The target was carbonic anhydrase from Chlorellaceae.

Target sequence: MQLASLLRRTLLKLGQRRFEGTATHGFEPRASLLAAIDPNMCNGDACTSRCAPEASLQGILASNRRWAEQQVARSPQFFSKLVDTQTPEWLWIGCSDSRVPANELLGLGPGEVFVQRNVGNLATHKDMNVMSCMEYGVTILKVKHIIVCGHYGCGAVQGALTLPCKTPGLVNLWIQDIRETRDKNIESLCKLKGVDQVNKLVELNVMQQVFNVCTSPIVQQAWDAGQPLAVHGLVYALTDGILKQLTPAITSLGDFEGFSQQNELDGLKHLSLSVLAHFSFEREVLKRASMSPEAVGGAGMPVSPDTSGSAAAEPVPAP

Starting minibinder sequence: MVVDKLLDQYIFYAKTSKDPEFSEEERYYARMSAAGLIISLRFWFKRLGLDEEILEKIIRKYS

In silico complex, binder last:
Amino acid sequence: MQLASLLRRTLLKLGQRRFEGTATHGFEPRASLLAAIDPNMCNGDACTSRCAPEASLQGILASNRRWAEQQVARSPQFFSKLVDTQTPEWLWIGCSDSRVPANELLGLGPGEVFVQRNVGNLATHKDMNVMSCMEYGVTILKVKHIIVCGHYGCGAVQGALTLPCKTPGLVNLWIQDIRETRDKNIESLCKLKGVDQVNKLVELNVMQQVFNVCTSPIVQQAWDAGQPLAVHGLVYALTDGILKQLTPAITSLGDFEGFSQQNELDGLKHLSLSVLAHFSFEREVLKRASMSPEAVGGAGMPVSPDTSGSAAAEPVPAP
Amino acid sequence: MVVDKLLDQYIFYAKTSKDPEFSEEERYYARMSAAGLIISLRFWFKRLGLDEEILEKIIRKYS
């Protein structure tokens, strides 16, 4: 916390802050790195050898100094090239899982990937955070590619298979989109057991998040404007570190229609809202009646049985 | 259809925001989620040529 304490106080006061003579106000990256290397310029804290294991904040800050020194040693302009601009071609939407870091997996450095990470690699339209990240990446930075990357053994996916919808916790509400994917694919998922079931839902979730990215107003407007933009679905295997491509590149509305049809996702088909109002009521009646077509005026289709585990997830149509 | 998915999600979060089985914090975030879905619903209603007044009636019912 020695030198880091000075830097942290300076950063916390960046607004209209006048720095009370701290070196960080006029901080020169090369001069600071040289000072951090010289034990006589450090007050002892920066010169502390790494303890094993380095779980302390001071240990992490020392590791960061060594990393920065290594970058400058390899390329003296490494940091100065980044100061004024970023022009990433990639937007990454991946899981927050600590084992799945975007830049490292892609072999890309600082400035090369614009990164969103969240529990379950969701790209849901409900979330201002992921939508703002997509807006910035697509509309302002003009990325050429969006990757949705899931991973096998995902804890969010496992939670969506086991936790009831009303289980307390913000994470539980957050993963509701995965529960909806589970429910739409319940027949194929029920044929699988254990890890195979989890990993199938991992892949289905990536497909659904690719659908969410493609159907976002941000991506739709980019394609309407003729902006080059491709969306990719990938999955990472923790067992061998390999990325597997789940989708072809989706580069247009036409590619999206093919992707939707091949994966039994909803496409661009239209329903009249008066038809929707009628179907919402009839869908609820059919779901509750469960099996008898005569009881529902001859609808004749099986009703989805799972309304108890997804109390608010199943549509309850307005009359 | 994308509109059906978005409507189902909107109704889920709008109902959750008023469900006393959820904590105040959970109801707050459900309300924010429902609000975010309205943006996409309005976009798709307009893009697909659906009657936007019907969407506004649905939103009013669950708000």

All structures and binding outcomes here were predicted, and none was tested by experiment.

The first step was Q9K+W44T. In the binder's first helix, Q9 had hydrogen-bonded to target D177 and E180. In its second, W44 had rested against target T215, Q220 and L268 and hydrogen-bonded to the T215 backbone. Predicted affinity fell sharply, and the variant had no reliable placement on the target. Threonine cannot match tryptophan's broad ring, a plausible cause, although lysine may also have fitted poorly despite its complementary charge.

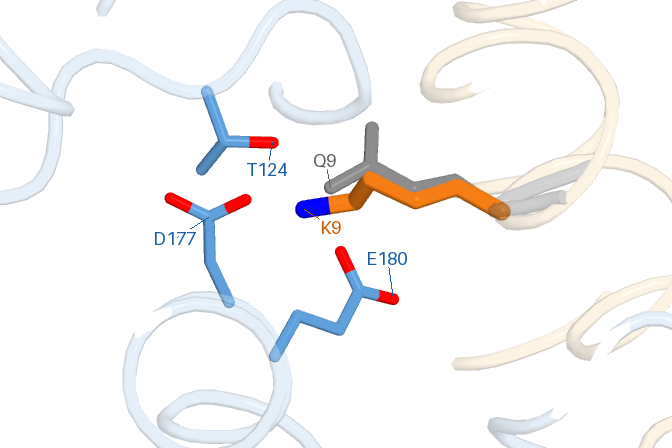
Q9K laid onto the earlier pose, with the old side chain gray, the new one orange and target T124, D177 and E180 blue. Throughout, dashed lines are the polar contacts of just the one model drawn; the description keeps to bonds found in a majority of the models.

Step two made M1L+Q9A+F12L in the starting design. Binder M1 had formed a backbone hydrogen bond with target D266, Q9 had bonded to the same acidic pair, and F12 had touched target C165 and Q176. Predicted binding was weaker, and the new contacts were uncertain. Alanine cannot supply glutamine's side-chain hydrogen bonds, but neither Q9 replacement was tested alone.

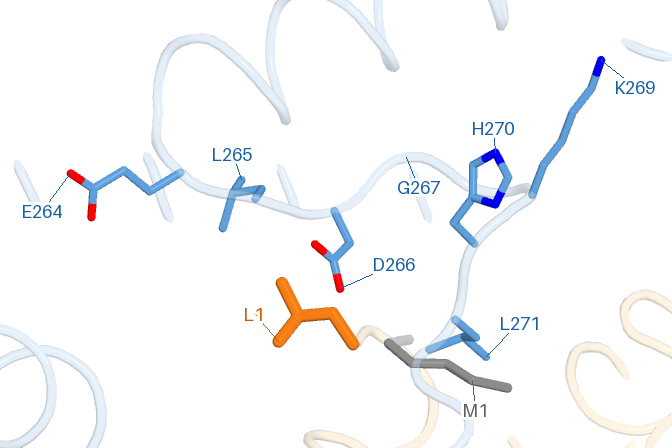
Binder edit M1L, with target residues including E264, D266 and L271.

Next came D4V+W44T+I54T. Binder D4 and I54 had no consistent partners, whereas W44 lay against target T215 and Q220. The result was a large predicted loss, with no dependable pose. The recurrence of W44T among different companions strengthened the suspicion that the tryptophan mattered, without proving it.

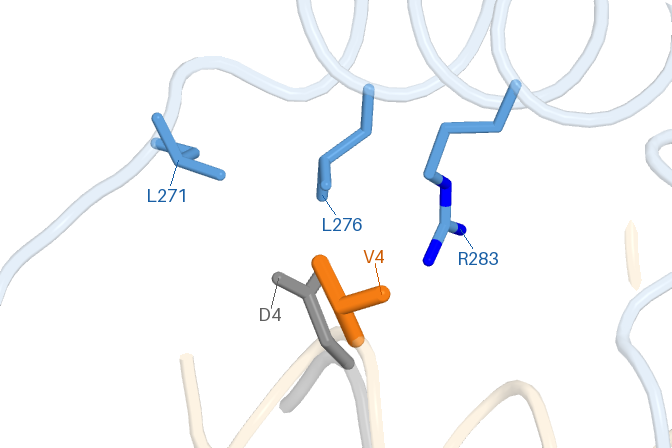
Binder edit D4V laid onto the earlier pose, with target L271, L276 and R283.

Step four combined E21D+S40F. Binder E21, in a loop, had formed a salt bridge with target K166, and S40, in the second helix, had hydrogen-bonded to target H125. The calculation strongly disfavored the pair and left its position unresolved. Phenylalanine may have crowded a site suited to a small hydroxyl group, while the shorter aspartate may have struggled to reach the lysine.

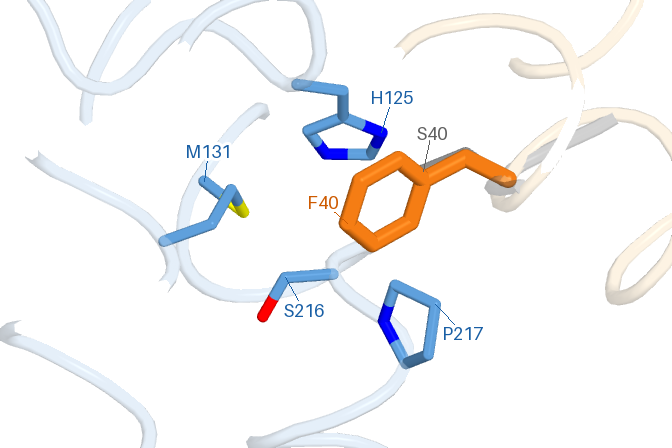
Binder edit S40F laid onto the earlier pose, with target H125, M131, S216 and P217.

Y29I+F43V replaced two aromatic residues of the second helix. Binder Y29 had leaned on target L170, and F43 on target P217, Q220 and Q221. The modelled interaction got much weaker, and no trustworthy arrangement emerged. Isoleucine and valine offer less surface, and their branching near the backbone can be awkward in a helix, so either effect could have contributed.

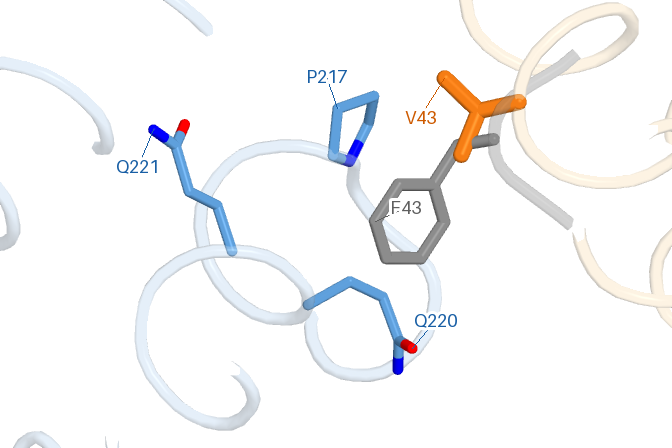
Binder edit F43V, with target P217, Q220 and Q221.

Step six was V2I+I54W. Binder V2 had nestled against target F211 and T215, while I54, in the third helix, lacked a regular partner. Predicted affinity fell. The variant could not be placed with confidence, so crowding by the larger side chains remained only a guess.

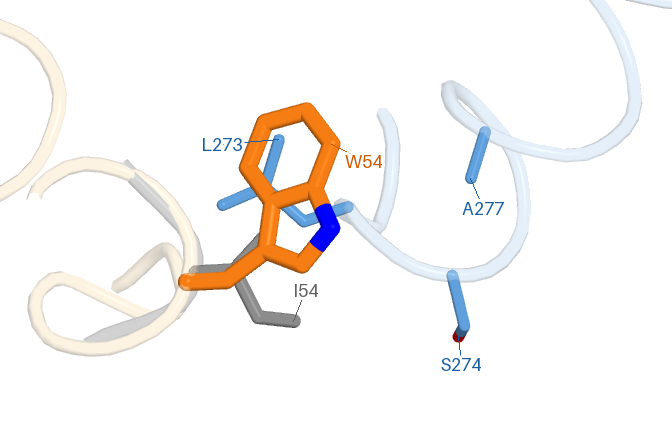
Binder edit I54W laid onto the earlier pose, with target L273, S274 and A277.

L48H+I54M changed binder I54 again, along with L48, which had only grazed target L268 from the second helix. Predicted binding was essentially unchanged, and the starting design remained the current lead. Neither new residue held a target contact. As the pose shifted, binder Y29 gained target L173 and W174, while binder F12 and Y13 lost some packing and E21 lost its salt bridge. These changes may have offset each other.

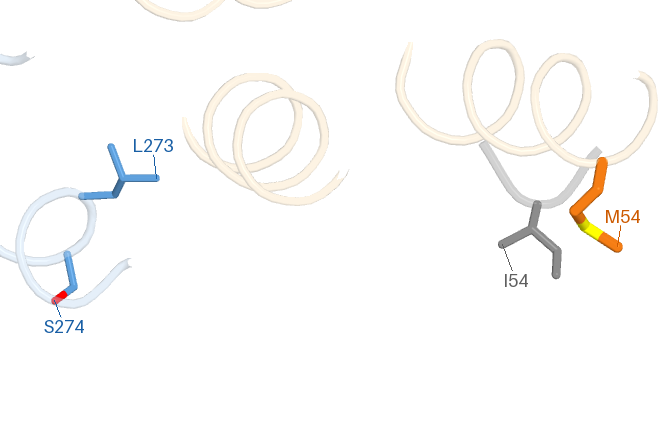
Binder edit I54M, with target L273 and S274.

Step eight tried F22Y+S33A. Binder F22, in a loop, had lain against target K166, and S33, in the second helix, against target K126. The pair was disfavored by the calculation. One edit added a hydroxyl group and the other removed one, but without a reliable pose the contacts could not explain the result.

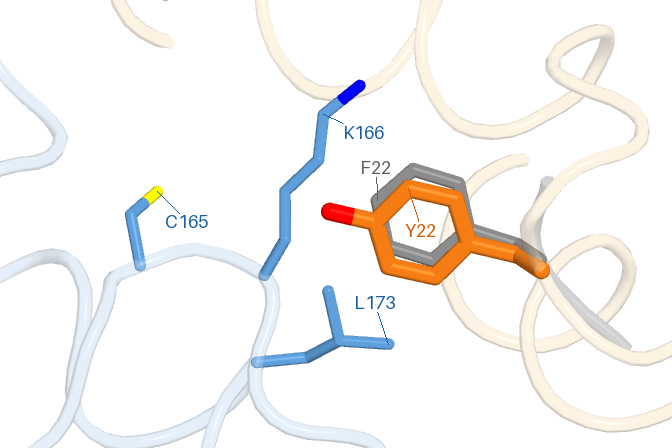
Binder edit F22Y, with target C165, K166 and L173.

K57M+K61Y replaced two lysines in the binder's third helix, neither in steady contact with the target. Predicted affinity rose, and this variant became the current lead. In a shifted pose, binder M57 met target E282 and R283, Y61 met target F279, and D4 reached target S272. Methionine and tyrosine are easier to bury than charged lysine, which probably helped this helix join the interface, though their contributions were not separated.

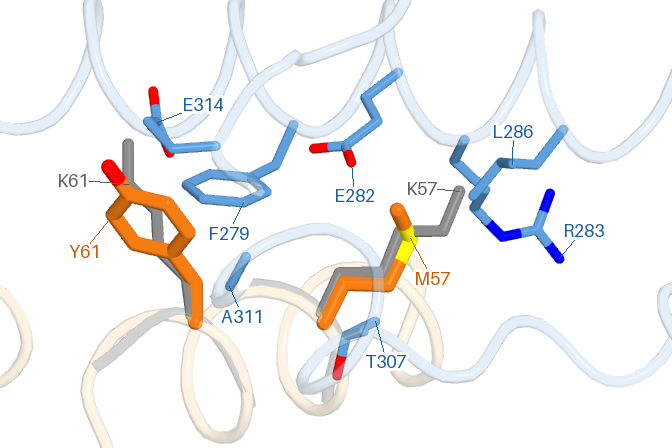
K61Y and K57M, with the old binder laid onto the new pose and target residues including F279, E282 and R283.

Step ten added A30R+L37G+D51V to that lead. In the second helix, binder A30 had brushed target L173 and L37 had pressed against target H125 and K126. Binder loop residue D51 had formed a salt bridge with target R283. Predicted binding was far weaker, with no credible pose. Each edit offered a possible cause: arginine put a bulky charge near a leucine, glycine removed packing and tends to loosen helices, and valine could not form the salt bridge.

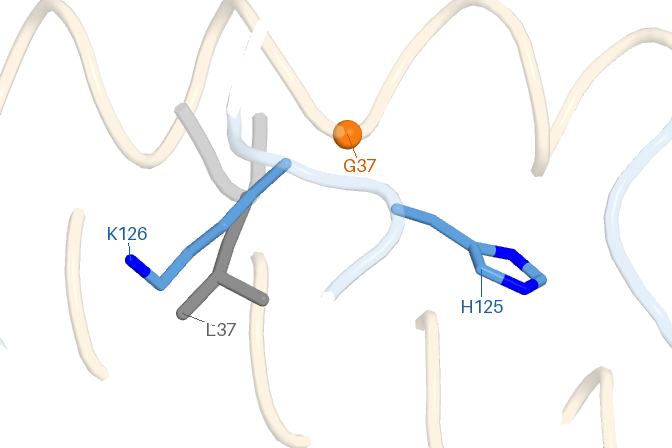
Binder edit L37G, with target H125 and K126.

F12I+S23A+R60P followed. Binder F12 had contacted target C165 and Q176, whereas S23 in a loop and R60 in the third helix had no lasting partners. The modelled interaction got weaker. None of the new residues held a target contact. The pose moved, and although binder Y29 gained contacts with target K126 and L173, binder K5 lost its salt bridges to target D177 and E180. Losing these bridges or the aromatic ring may have hurt, as may placing proline in a helix.

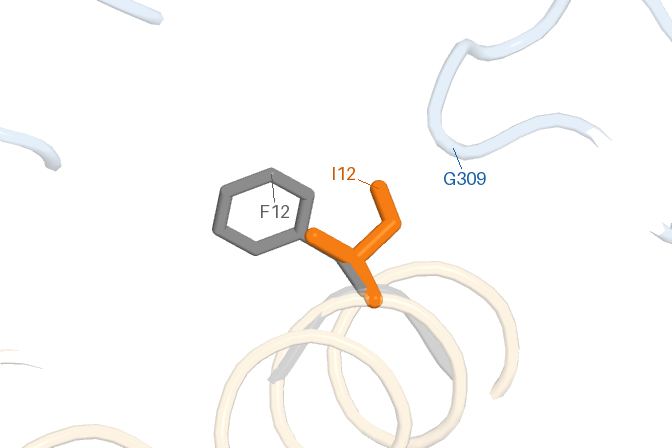
F12I, with the old binder laid onto the new pose and target G309.

Step twelve was S23Y+E25D+A30Y. Binder S23 had no regular contact, while E25 and A30 had only skimmed target L170 and L173, respectively. This brought a predicted loss, leaving K57M+K61Y as the current lead. Binder Y30 did settle against target L173, but Y23 and D25 found no partners, and the shifted pose again cost binder K5 its salt bridges. The added packing apparently did not repay the disruption elsewhere.

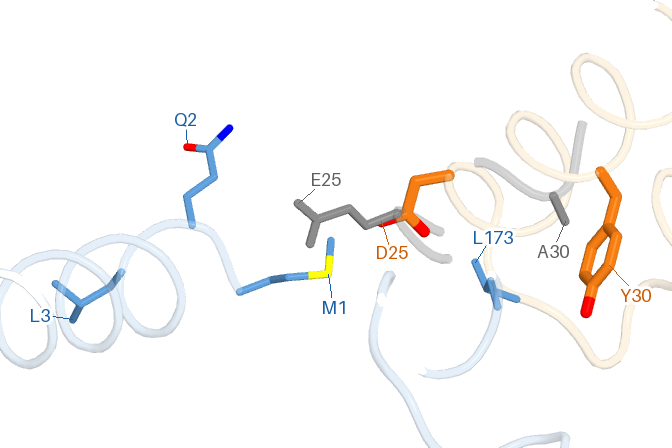
Binder edits E25D and A30Y, with the target's M1, Q2, L3 and L173.

Then came T16V+G36N+L37Y. Binder T16, in the first helix, had lightly touched target L173. Binder G36 had grazed target H125 and K126, against which L37 sat more firmly. The calculation favored this variant, making it the current lead. Binder V16 now packed against target L173, N36 hydrogen-bonded to the backbone of target K126, and Y37 kept both of leucine's partners. A nonpolar match for L173 and an added hydrogen bond plausibly helped, though no edit was isolated. The pose also shifted, bringing binder F12 onto target L173, but binder Y61 left target F279, Q9 lost its bond to target D177, and D8 ended up near the like charge of target E180.

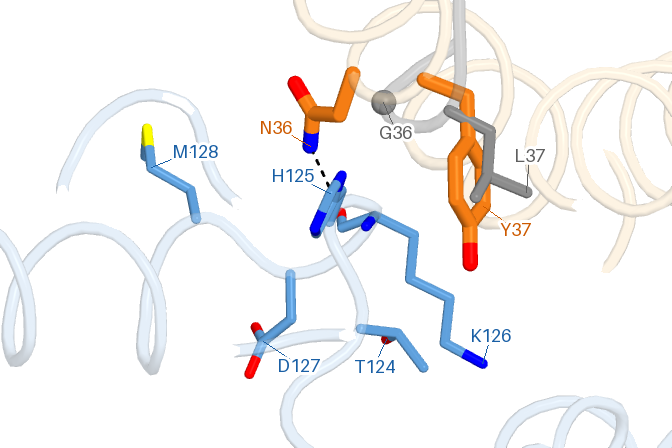
Binder edits L37Y and G36N, with target T124 through M128.

Step fourteen made D8N+M57Y. In the current lead, binder D8 had faced acidic target E180 from the first helix, and M57 no longer had a consistent partner. Predicted binding was stronger, and both edits were kept. Binder N8 hydrogen-bonded to target E180, and Y57 lay against target F279. With another shift in pose, binder L7 and F45 reached target L276, and D51 regained its salt bridge to target R283. The neutral amide probably relieved repulsion while tyrosine restored aromatic packing, but their shares of the predicted gain were unknown.

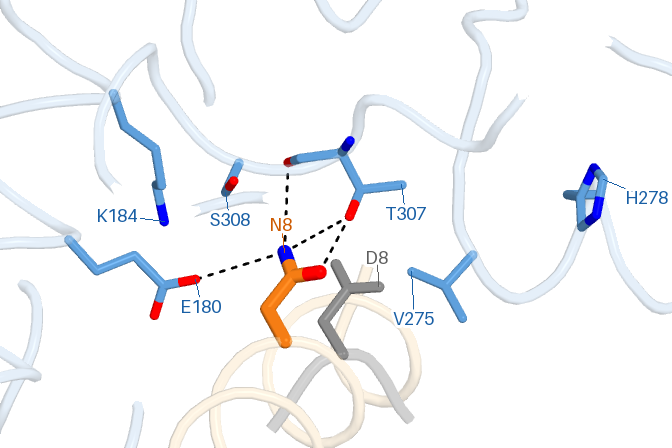
Binder edit D8N, with target residues including E180, K184 and V275.

This design was the best overall, with far stronger predicted binding than the start and a confidently modelled interface. Relative to the starting sequence, it carried D8N+T16V+G36N+L37Y+K57Y+K61Y.

Final sequence: MVVDKLLNQYIFYAKVSKDPEFSEEERYYARMSAANYIISLRFWFKRLGLDEEILEYIIRYYS

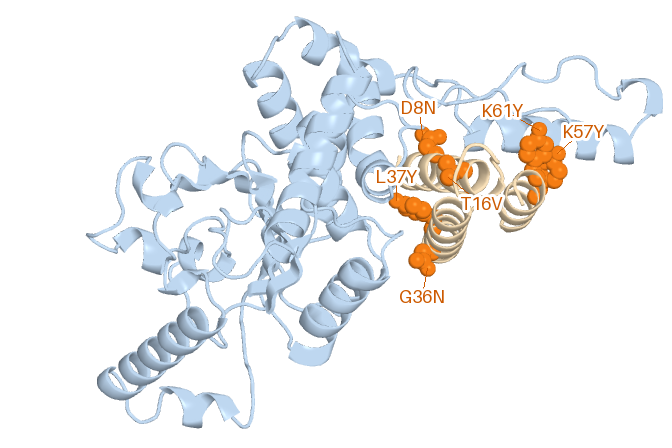
The whole final complex, with the target pale blue, the binder pale orange and side chains that differ from the start as orange spheres.

Against this target, the predictions favored a first helix that met the acidic D177 and E180 with a positive charge and neutral amides, supplied by binder K5, N8 and Q9. Target L170 and L173 were matched by nonpolar or aromatic side chains at binder positions 12, 16, 22 and 29, and target K166 by acids at 19 and 21. Around target H125 and K126, the favored binder offered tyrosine at 13, an amide at 36, a large side chain at 37 and a small hydroxyl group at 40. Binder F43 and W44 laid broad rings on the target's T215 to Q221 stretch, with binder R47 pairing with target D224. An aromatic residue at binder position 57 suited target F279, as acids at 51 and 53 suited target R283.

The disfavored variants suggested avoiding smaller replacements for the binder's interface aromatics, bulk at 30 or 40, glycine or proline within helices, and changes that pulled binder K5 from its acidic partners. A negative charge facing target E180 also looked best avoided. Because every step combined edits, each of these preferences remained an inference from the predictions.